# Mutations in a minibinder designed against a DUF4143 domain-containing protein

The target is a DUF4143 domain-containing protein from Hyphomicrobium.

Target sequence: MTLLMREIMVALTGKRFPLEDEKATQSAIWDVFRFQTVYGASREVRVAGGIIDFLIDDVGIEVKIKGQAASIMRQLRAYADEPAISGLILVTSKPVALGPTIGGKPVAVFDMARAWL

Starting binder: SRTAAEIARILESLRRFKQELLRRALEARAELERAPGDSERRARILARMEEIPKQYSTRRKAADREIAQ

Here is the predicted structure of the unmutated complex.
């Protein structure tokens, strides 16, 4: 993970996101970053792979509560082709196993369910 | 390769820089609240605020590179 990816993971840690409401989860994540002016934060960003939920400087964040692992992997791989993205974080309540990189770029999984335990 | 002490020094330097940028961001927001209707002053404050994430990005990426060496 890059330093920024670690900072993002820490910023999300301990927050209870609604495990079955992707829109509410996206809104809660935006509230974390919209007031932190040290980061260049955008949401609903058009990139090479489609529209990514968030771009925090050069780290892309995608929220996935539904969908099969193969579809999620294809989407992340497409986002990894985007030159503006240097790392990816998948925010999910699903059991998803990712290797440390996709397309040569670091990736991480943020487990939404951990804060409810 | 970097020792644990060298890495800690790089991270502490970055942490102090981030805290200074957060202080500048808070000050700029307060200045905006005190300048309603002054469009030229507000534009200068907003331009200053737009530089903050660029400065952090540059310094943080340099720290990433130093740690990787």
């Amino acid at each position: 993970m890059t330093l920024l990816m670690r900072e993002i993971m820490v910023a999300l840690t301990g927050k209870r996101f609604p495990l079955e409401d992707e829109k509410a989860t996206q809104s809660a994540i935006w509230d974390v970053f919209r007031f932190q002016t040290v980061y260049g934060a955008s949401r609903e960003v058009r990139v090479a792979g489609g529209i990514i939920d968030f771009l925090i400087d050069d780290v892309g964040i995608e929220v996935k509560i539904k969908g099969q692992a193969a579809s999620i992997m294809r989407q992340l791989r497409a986002y990894a082709d985007e030159p503006a993205i240097s790392g990816l974080i998948l925010v999910t309540s699903k059991p998803v196993a990712l290797g440390p990189t996709i397309g040569g770029k670091p990736v991480a999984v943020f487990d939404m369910a951990r804060a409810w335990l | 390769s970097r020792t644990a002490a060298e890495i800690a020094r790089i991270l502490e330097s970055l942490r102090r820089f981030k805290q200074e940028l957060l202080r500048r961001a808070l000050e700029a927001r307060a200045e905006l609240e005190r300048a309603p209707g002054d469009s030229e002053r507000r534009a200068r404050i907003l331009a200053r605020m737009e530089e903050i994430p660029k400065q952090y990005s540059t310094r943080r990426k340099a720290a990433d590179r130093e740690i990787a060496q």

All structures and effects on binding described here are computed, and however reasonable they appear, none has been measured.

## The middle and end of helix 2

The first variant, R60F, is predicted to be very harmful. In the parent, the binder's Arg60 lies against target Leu3 and Leu4 and forms a salt bridge with target Asp57. Phenylalanine might suit the leucines, but it cannot pair with a carboxylate, which may be why the model finds no reliable complex. The starting design remains the parent.

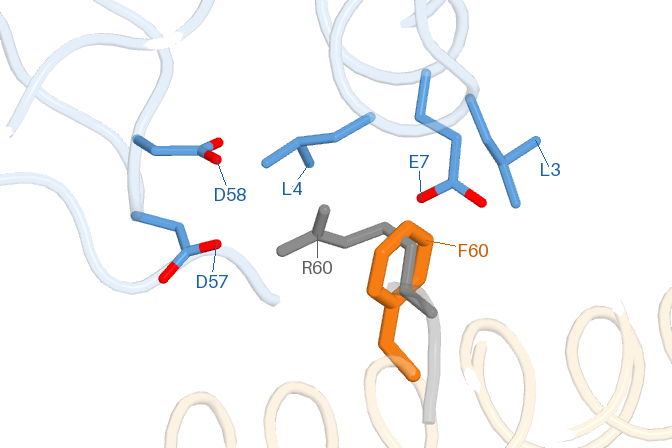
R60F near target Leu3, Leu4, Glu7, Asp57 and Asp58, with the old side chain in gray, the new one in orange and the target's residues in blue. Dashes in these pictures mark polar contacts in a single prediction; the text goes by what most predictions agree on, which may be fewer bonds.

Y56R is also predicted to be strongly harmful. The binder's Tyr56 hydrogen-bonds to target Glu7 and rests against that residue, Val38 and Tyr39. Arginine could in principle pair with Glu7, yet no convincing pose emerges, suggesting that the site needs the aromatic ring as well as a polar group.

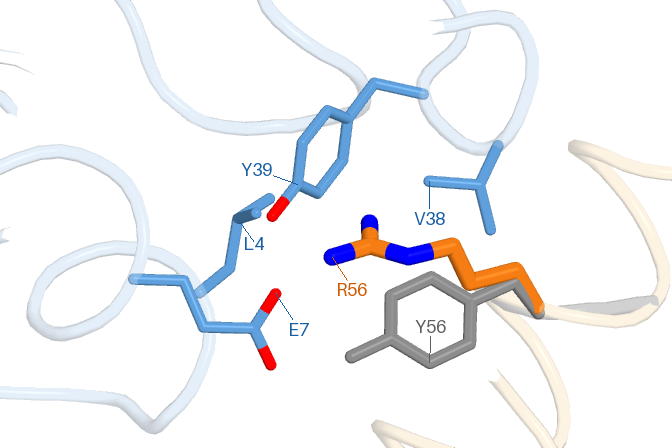
Y56R, overlaid on the parent's pose, with target Leu4, Glu7, Val38 and Tyr39.

Together, P53L and D64T are predicted to be very harmful. The parent's Pro53 touches target Tyr39, while its Asp64 contacts target Leu3 and hydrogen-bonds to that residue's backbone. A short, branched threonine may be unable to keep this bond, but the variant's placement is too uncertain to show it, and either mutation could be responsible.

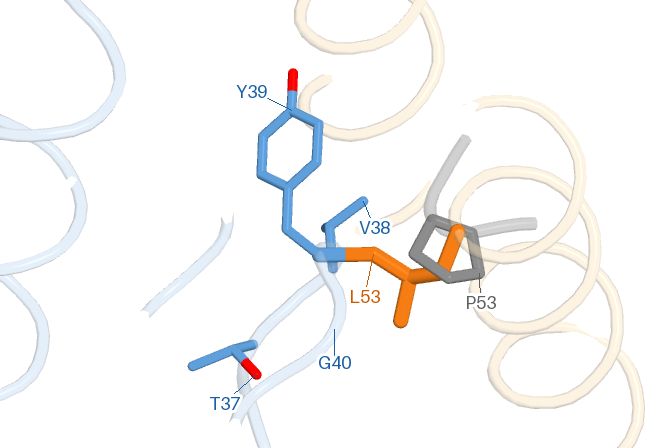
P53L beside target Thr37, Val38, Tyr39 and Gly40.

The prediction for K61R is that it is harmless, with no real gain. The binder's Lys61 forms a salt bridge with target Asp58, and the broader guanidinium group of arginine reaches target Asp57 as well. Elsewhere, binder Ala25 meets target Thr37 while binder Leu21 loses its packing on target Val38. Either positive side chain seems to serve this acidic patch, and the parent keeps lysine.

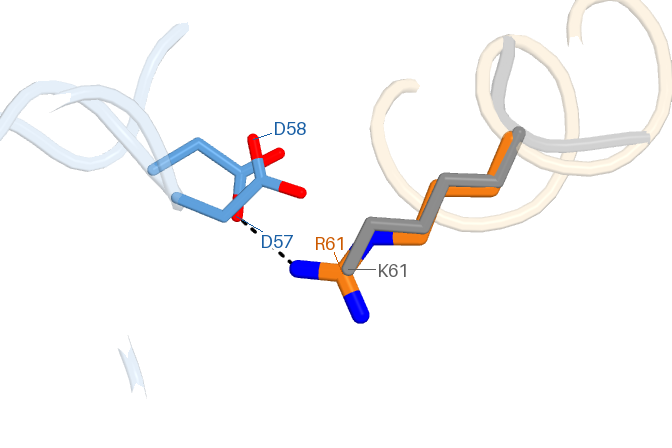
K61R with target Asp57 and Asp58.

P53K is predicted to be helpful. Where the binder's proline touched only target Tyr39, the long lysine side chain runs along the target loop at Thr37, Val38 and Tyr39. Binder Ala25 and Asp64 also pick up target Thr37 and Thr2, respectively, although binder Leu21 slips from target Val38. Wider coverage of the loop is a likely explanation, and removing a proline may also regularize the helix. This variant becomes the parent.

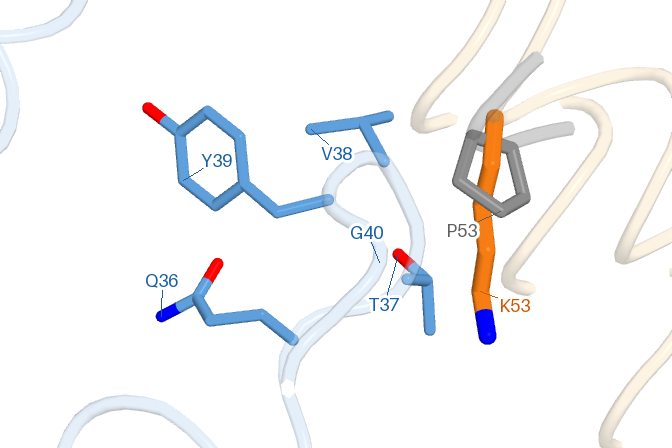
P53K alongside the target loop from Gln36 to Gly40.

E51D is predicted to be neutral. Neither glutamate nor aspartate at binder position 51 makes a lasting contact with the target, and the charge is conserved, so little change would be expected. Glu51 is retained.

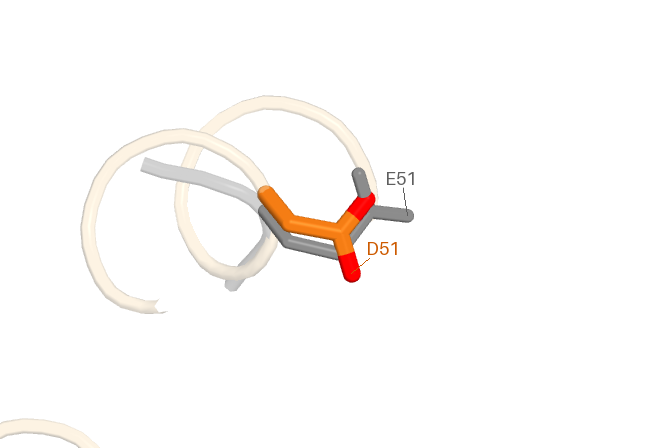
E51D, with no target residue near enough to be shown.

## Both helices, opposite the target's N-terminus, Val38 and Asp57

Combining L21F with R60K is predicted to be severely harmful. The binder's Leu21 only grazes target Val38, whereas its Arg60 spans target Leu3, Leu4 and Asp57. Lysine keeps the charge but has less reach and fewer hydrogen-bond donors, and phenylalanine adds bulk near the loop. The model cannot place this variant with confidence, and the two effects cannot be separated.

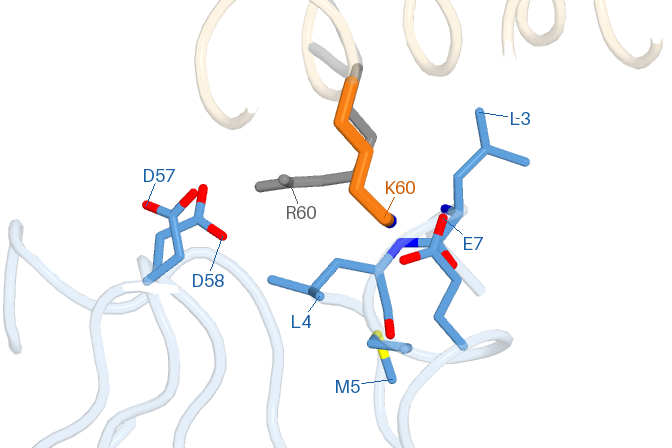
R60K, superposed on the parent's pose, with target Leu3, Leu4, Met5, Glu7, Asp57 and Asp58.

For D64F, the predicted effect is very harmful. The binder's Asp64 sits against target Thr2 and Leu3 and accepts a hydrogen bond from the Leu3 backbone. Backbone NH groups at the start of a helix often lack partners, making a carboxylate a natural fit. Phenylalanine offers no acceptor and is much larger, either of which could explain why no dependable pose is found.

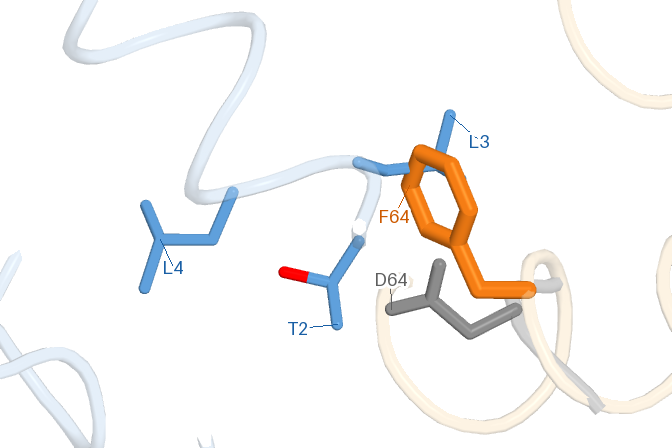
D64F, placed on the parent's pose, beside target Thr2, Leu3 and Leu4.

S57N is predicted to be highly harmful. The binder's Ser57 hydrogen-bonds to target Asp57, and asparagine keeps that bond while adding packing against the same residue. The losses occur elsewhere: binder Lys18 gives up its hydrogen bond to target Tyr39, and binder Tyr56 and Arg60 stop packing against target Glu7 and Leu3, respectively. The larger side chain may nudge the binder out of its seat, so an extra local contact can be a poor trade.

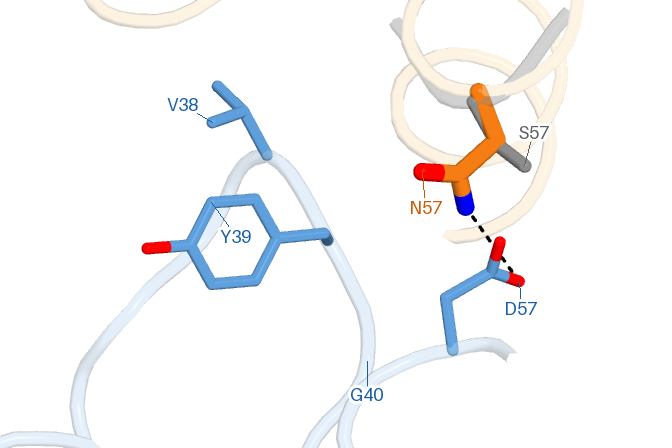
S57N with target Val38, Tyr39, Gly40 and Asp57.

The helix 1 pair K18L and L22I is predicted to be very harmful. Leucine at binder position 18 trades a salt bridge with target Glu7 and a hydrogen bond to target Tyr39 for packing on target Val38. The β-branched Ile22 only brushes Val38, which Leu22 contacted well. Binder Arg60 gains a salt bridge with target Asp58, but binder Lys53 and Tyr56 lose packing on target Thr37 and Glu7, respectively. Both mutations give something up, so neither can be singled out.

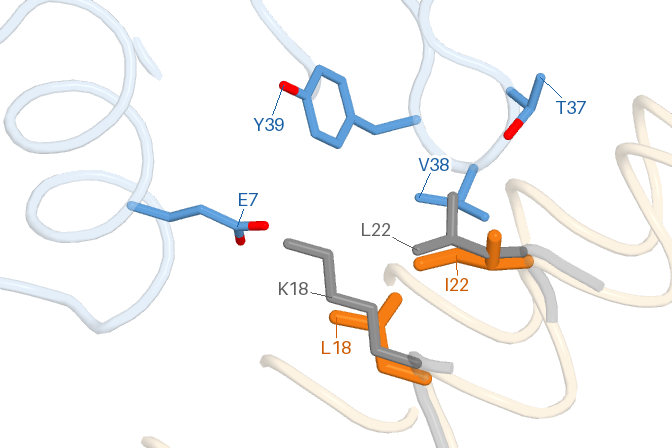
K18L and L22I with target Glu7, Thr37, Val38 and Tyr39.

Strongly harmful is also the prediction for S57Y. Tyrosine retains a hydroxyl, but carries it much farther from the binder's backbone than the serine that bonds to target Asp57. No credible complex results. Together with S57N, this suggests that the position has room only for a small side chain. The parent still carries P53K alone.

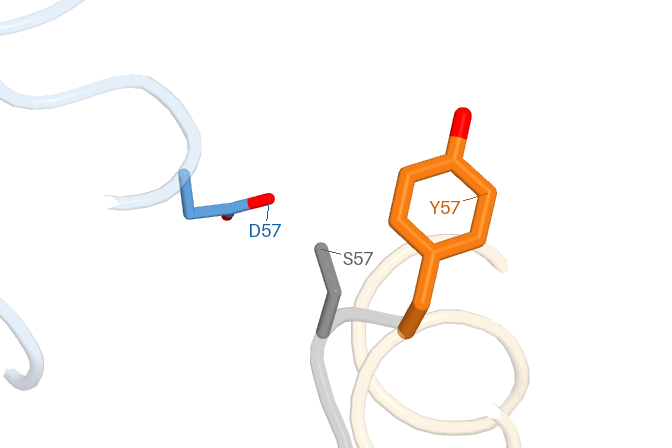
S57Y next to target Asp57.

## The loop-facing side of helix 1 and its partners on helix 2

A25G and D64E are jointly predicted to be helpful. Glycine at binder position 25 keeps only a faint contact with target Thr37, against which alanine had packed. Binder Glu64 does what aspartate did, touching target Thr2 and Leu3 and bonding to the Leu3 backbone. Meanwhile, binder Ser57 loses its bond to target Asp57, and binder Ile67 leaves target Leu3. These contacts do not explain the gain, and neither mutation can be credited alone. Both pass into the new parent.

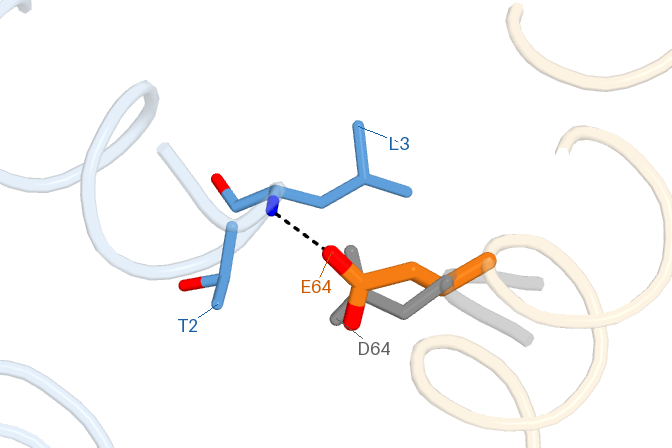
D64E with target Thr2 and Leu3.

K18I with the reversion E64D is predicted to be harmless overall. Binder Ile18 gives up lysine's polar bonds to target Glu7 and Tyr39 and only skims target Val38, while binder Asp64 preserves the contacts of glutamate. Binder Tyr56 also loses target Glu7, and binder Lys53 loses Val38. Possibly in compensation, binder Leu21, Arg29 and Ser57 gain contacts with target Val38, Thr37 and Asp57, respectively. The Lys18 salt bridge thus appears dispensable in this setting, but the parent is unchanged.

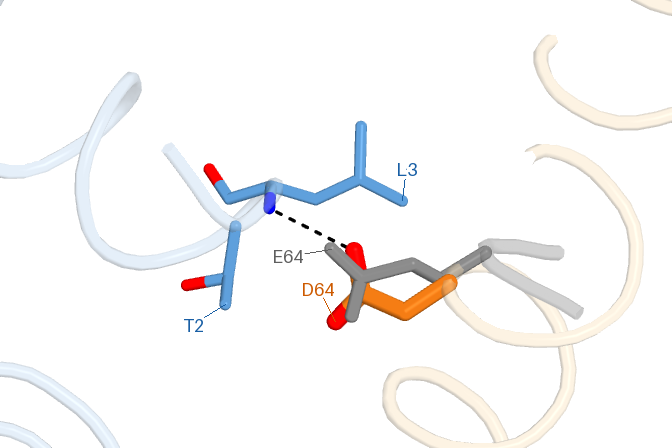
E64D with target Thr2 and Leu3.

The variant carrying L21Y and E64V is predicted to be very harmful. Tyrosine puts a large ring where the binder's Leu21 lightly touches target Thr37 and Val38, and valine cannot accept the hydrogen bond that binder Glu64 receives from the target's Leu3 backbone. The pose becomes unreliable. The result with D64F makes loss of the carboxylate a plausible cause, although Tyr21 may contribute.

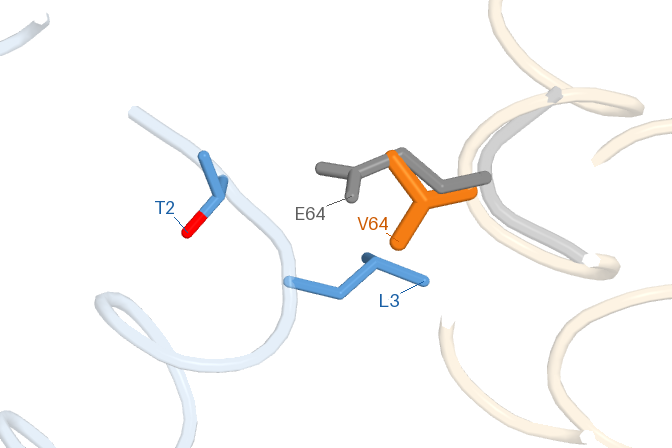
E64V, overlaid on the parent's pose, near target Thr2 and Leu3.

Pairing K18L with K53F is likewise predicted to be severely harmful. In the parent, Lys18 engages target Glu7, Val38 and Tyr39, and Lys53 lies along Val38 and Tyr39. Making both hydrophobic removes their charges and hydrogen-bond donors, and the model settles on no clear binding mode. Since a variant lacking Lys18 was tolerated, Phe53 is a suspect, but leucine at position 18 has not been tested alone.

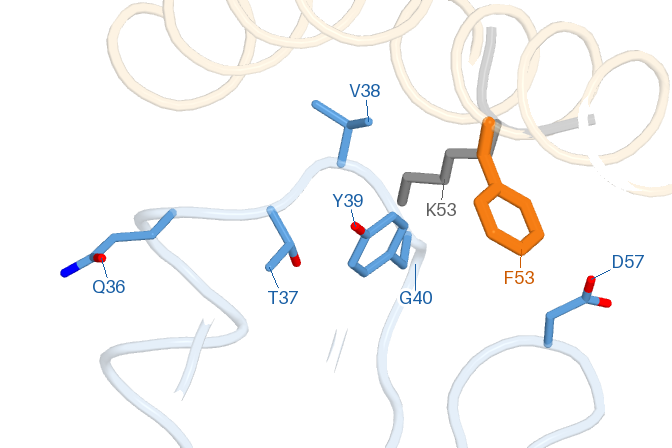
K53F with the target loop from Gln36 to Gly40 and target Asp57.

L21M is predicted to make no appreciable difference. Like leucine, methionine at binder position 21 makes only glancing contact with target Thr37 and Val38. A flexible hydrophobic residue of similar size seems to be accommodated without adding anything, and Leu21 stays.

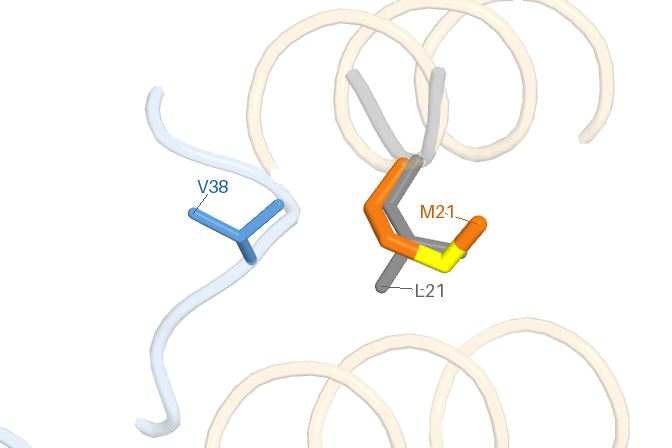
L21M beside target Val38.

G25I is predicted to be helpful. The binder's Gly25 scarcely reaches target Thr37, whereas isoleucine packs against it. Binder Leu22 also meets Thr37, and binder Leu32 and Met49 gain contact with target Phe35. In exchange, binder Lys18 loses its bond to target Tyr39, and binder Arg60 and Glu64 lose packing on target Leu3 and Thr2, respectively. The gain probably comes from extending the hydrophobic interface toward Phe35, perhaps aided by replacing a helix-destabilizing glycine. The mutation is kept.

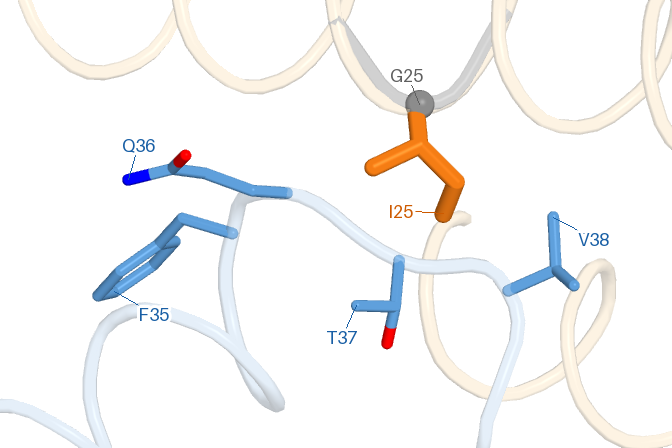
G25I, with the parent superposed on the new pose, beside target Phe35, Gln36, Thr37 and Val38.

## The complex as a whole

The G25I variant is the best design overall. It differs from the start by A25I, P53K and D64E, has a confidently modelled interface, and is predicted to bind far better.

Final binder: SRTAAEIARILESLRRFKQELLRRILEARAELERAPGDSERRARILARMEEIKKQYSTRRKAAEREIAQ

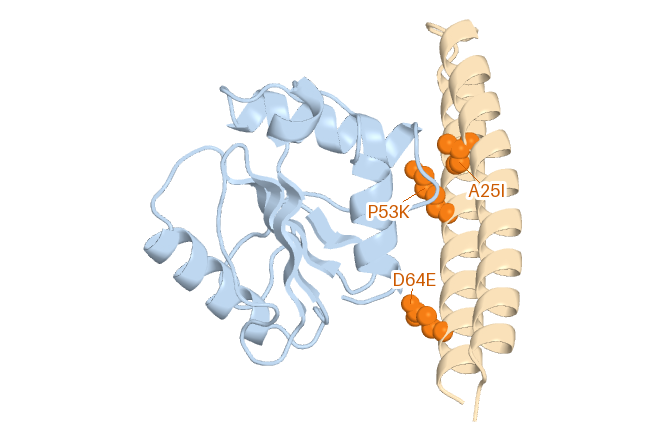
The final complex, with the target in pale blue, the binder in pale orange and the side chains that differ from the start as orange spheres.

## What the predictions favor against this target

The predictions favor conserving a core on the binder's helix 2. Tyr56 supplies a ring for target Val38 and Tyr39 and a hydroxyl for target Glu7. Arg60 combines packing on target Leu4 with a salt bridge to target Asp57, which the small Ser57 also bonds to in the final model. At binder position 64, either acidic residue can meet the target's Leu3 backbone, although that contact is not a steady feature of the final model, where binder Leu11 covers Leu3.

Along the target's Phe33–Gly40 stretch, the predictions favor a long, flexible donor at binder position 53. In the final model, Lys53 follows target Val38 to Gly40 and hydrogen-bonds to the backbone of Phe33 and Arg34. Aliphatic side chains at binder positions 22 and 25 suit target Thr37, while binder Arg29, Leu32 and Met49 surround target Phe35. Binder Lys18 pairs with target Glu7 but appears replaceable in some settings, and conservative changes at binder positions 21, 51 and 61 have little predicted effect.

The changes to avoid, according to these predictions, are arginine at binder position 56, bulkier residues at 57, and phenylalanine at 60 or 64. Aromatic residues at 21, leucine at 18, isoleucine at 22, leucine or phenylalanine at 53, lysine at 60 and β-branched residues at 64 also warrant caution, though each was disfavored only in combination with another mutation.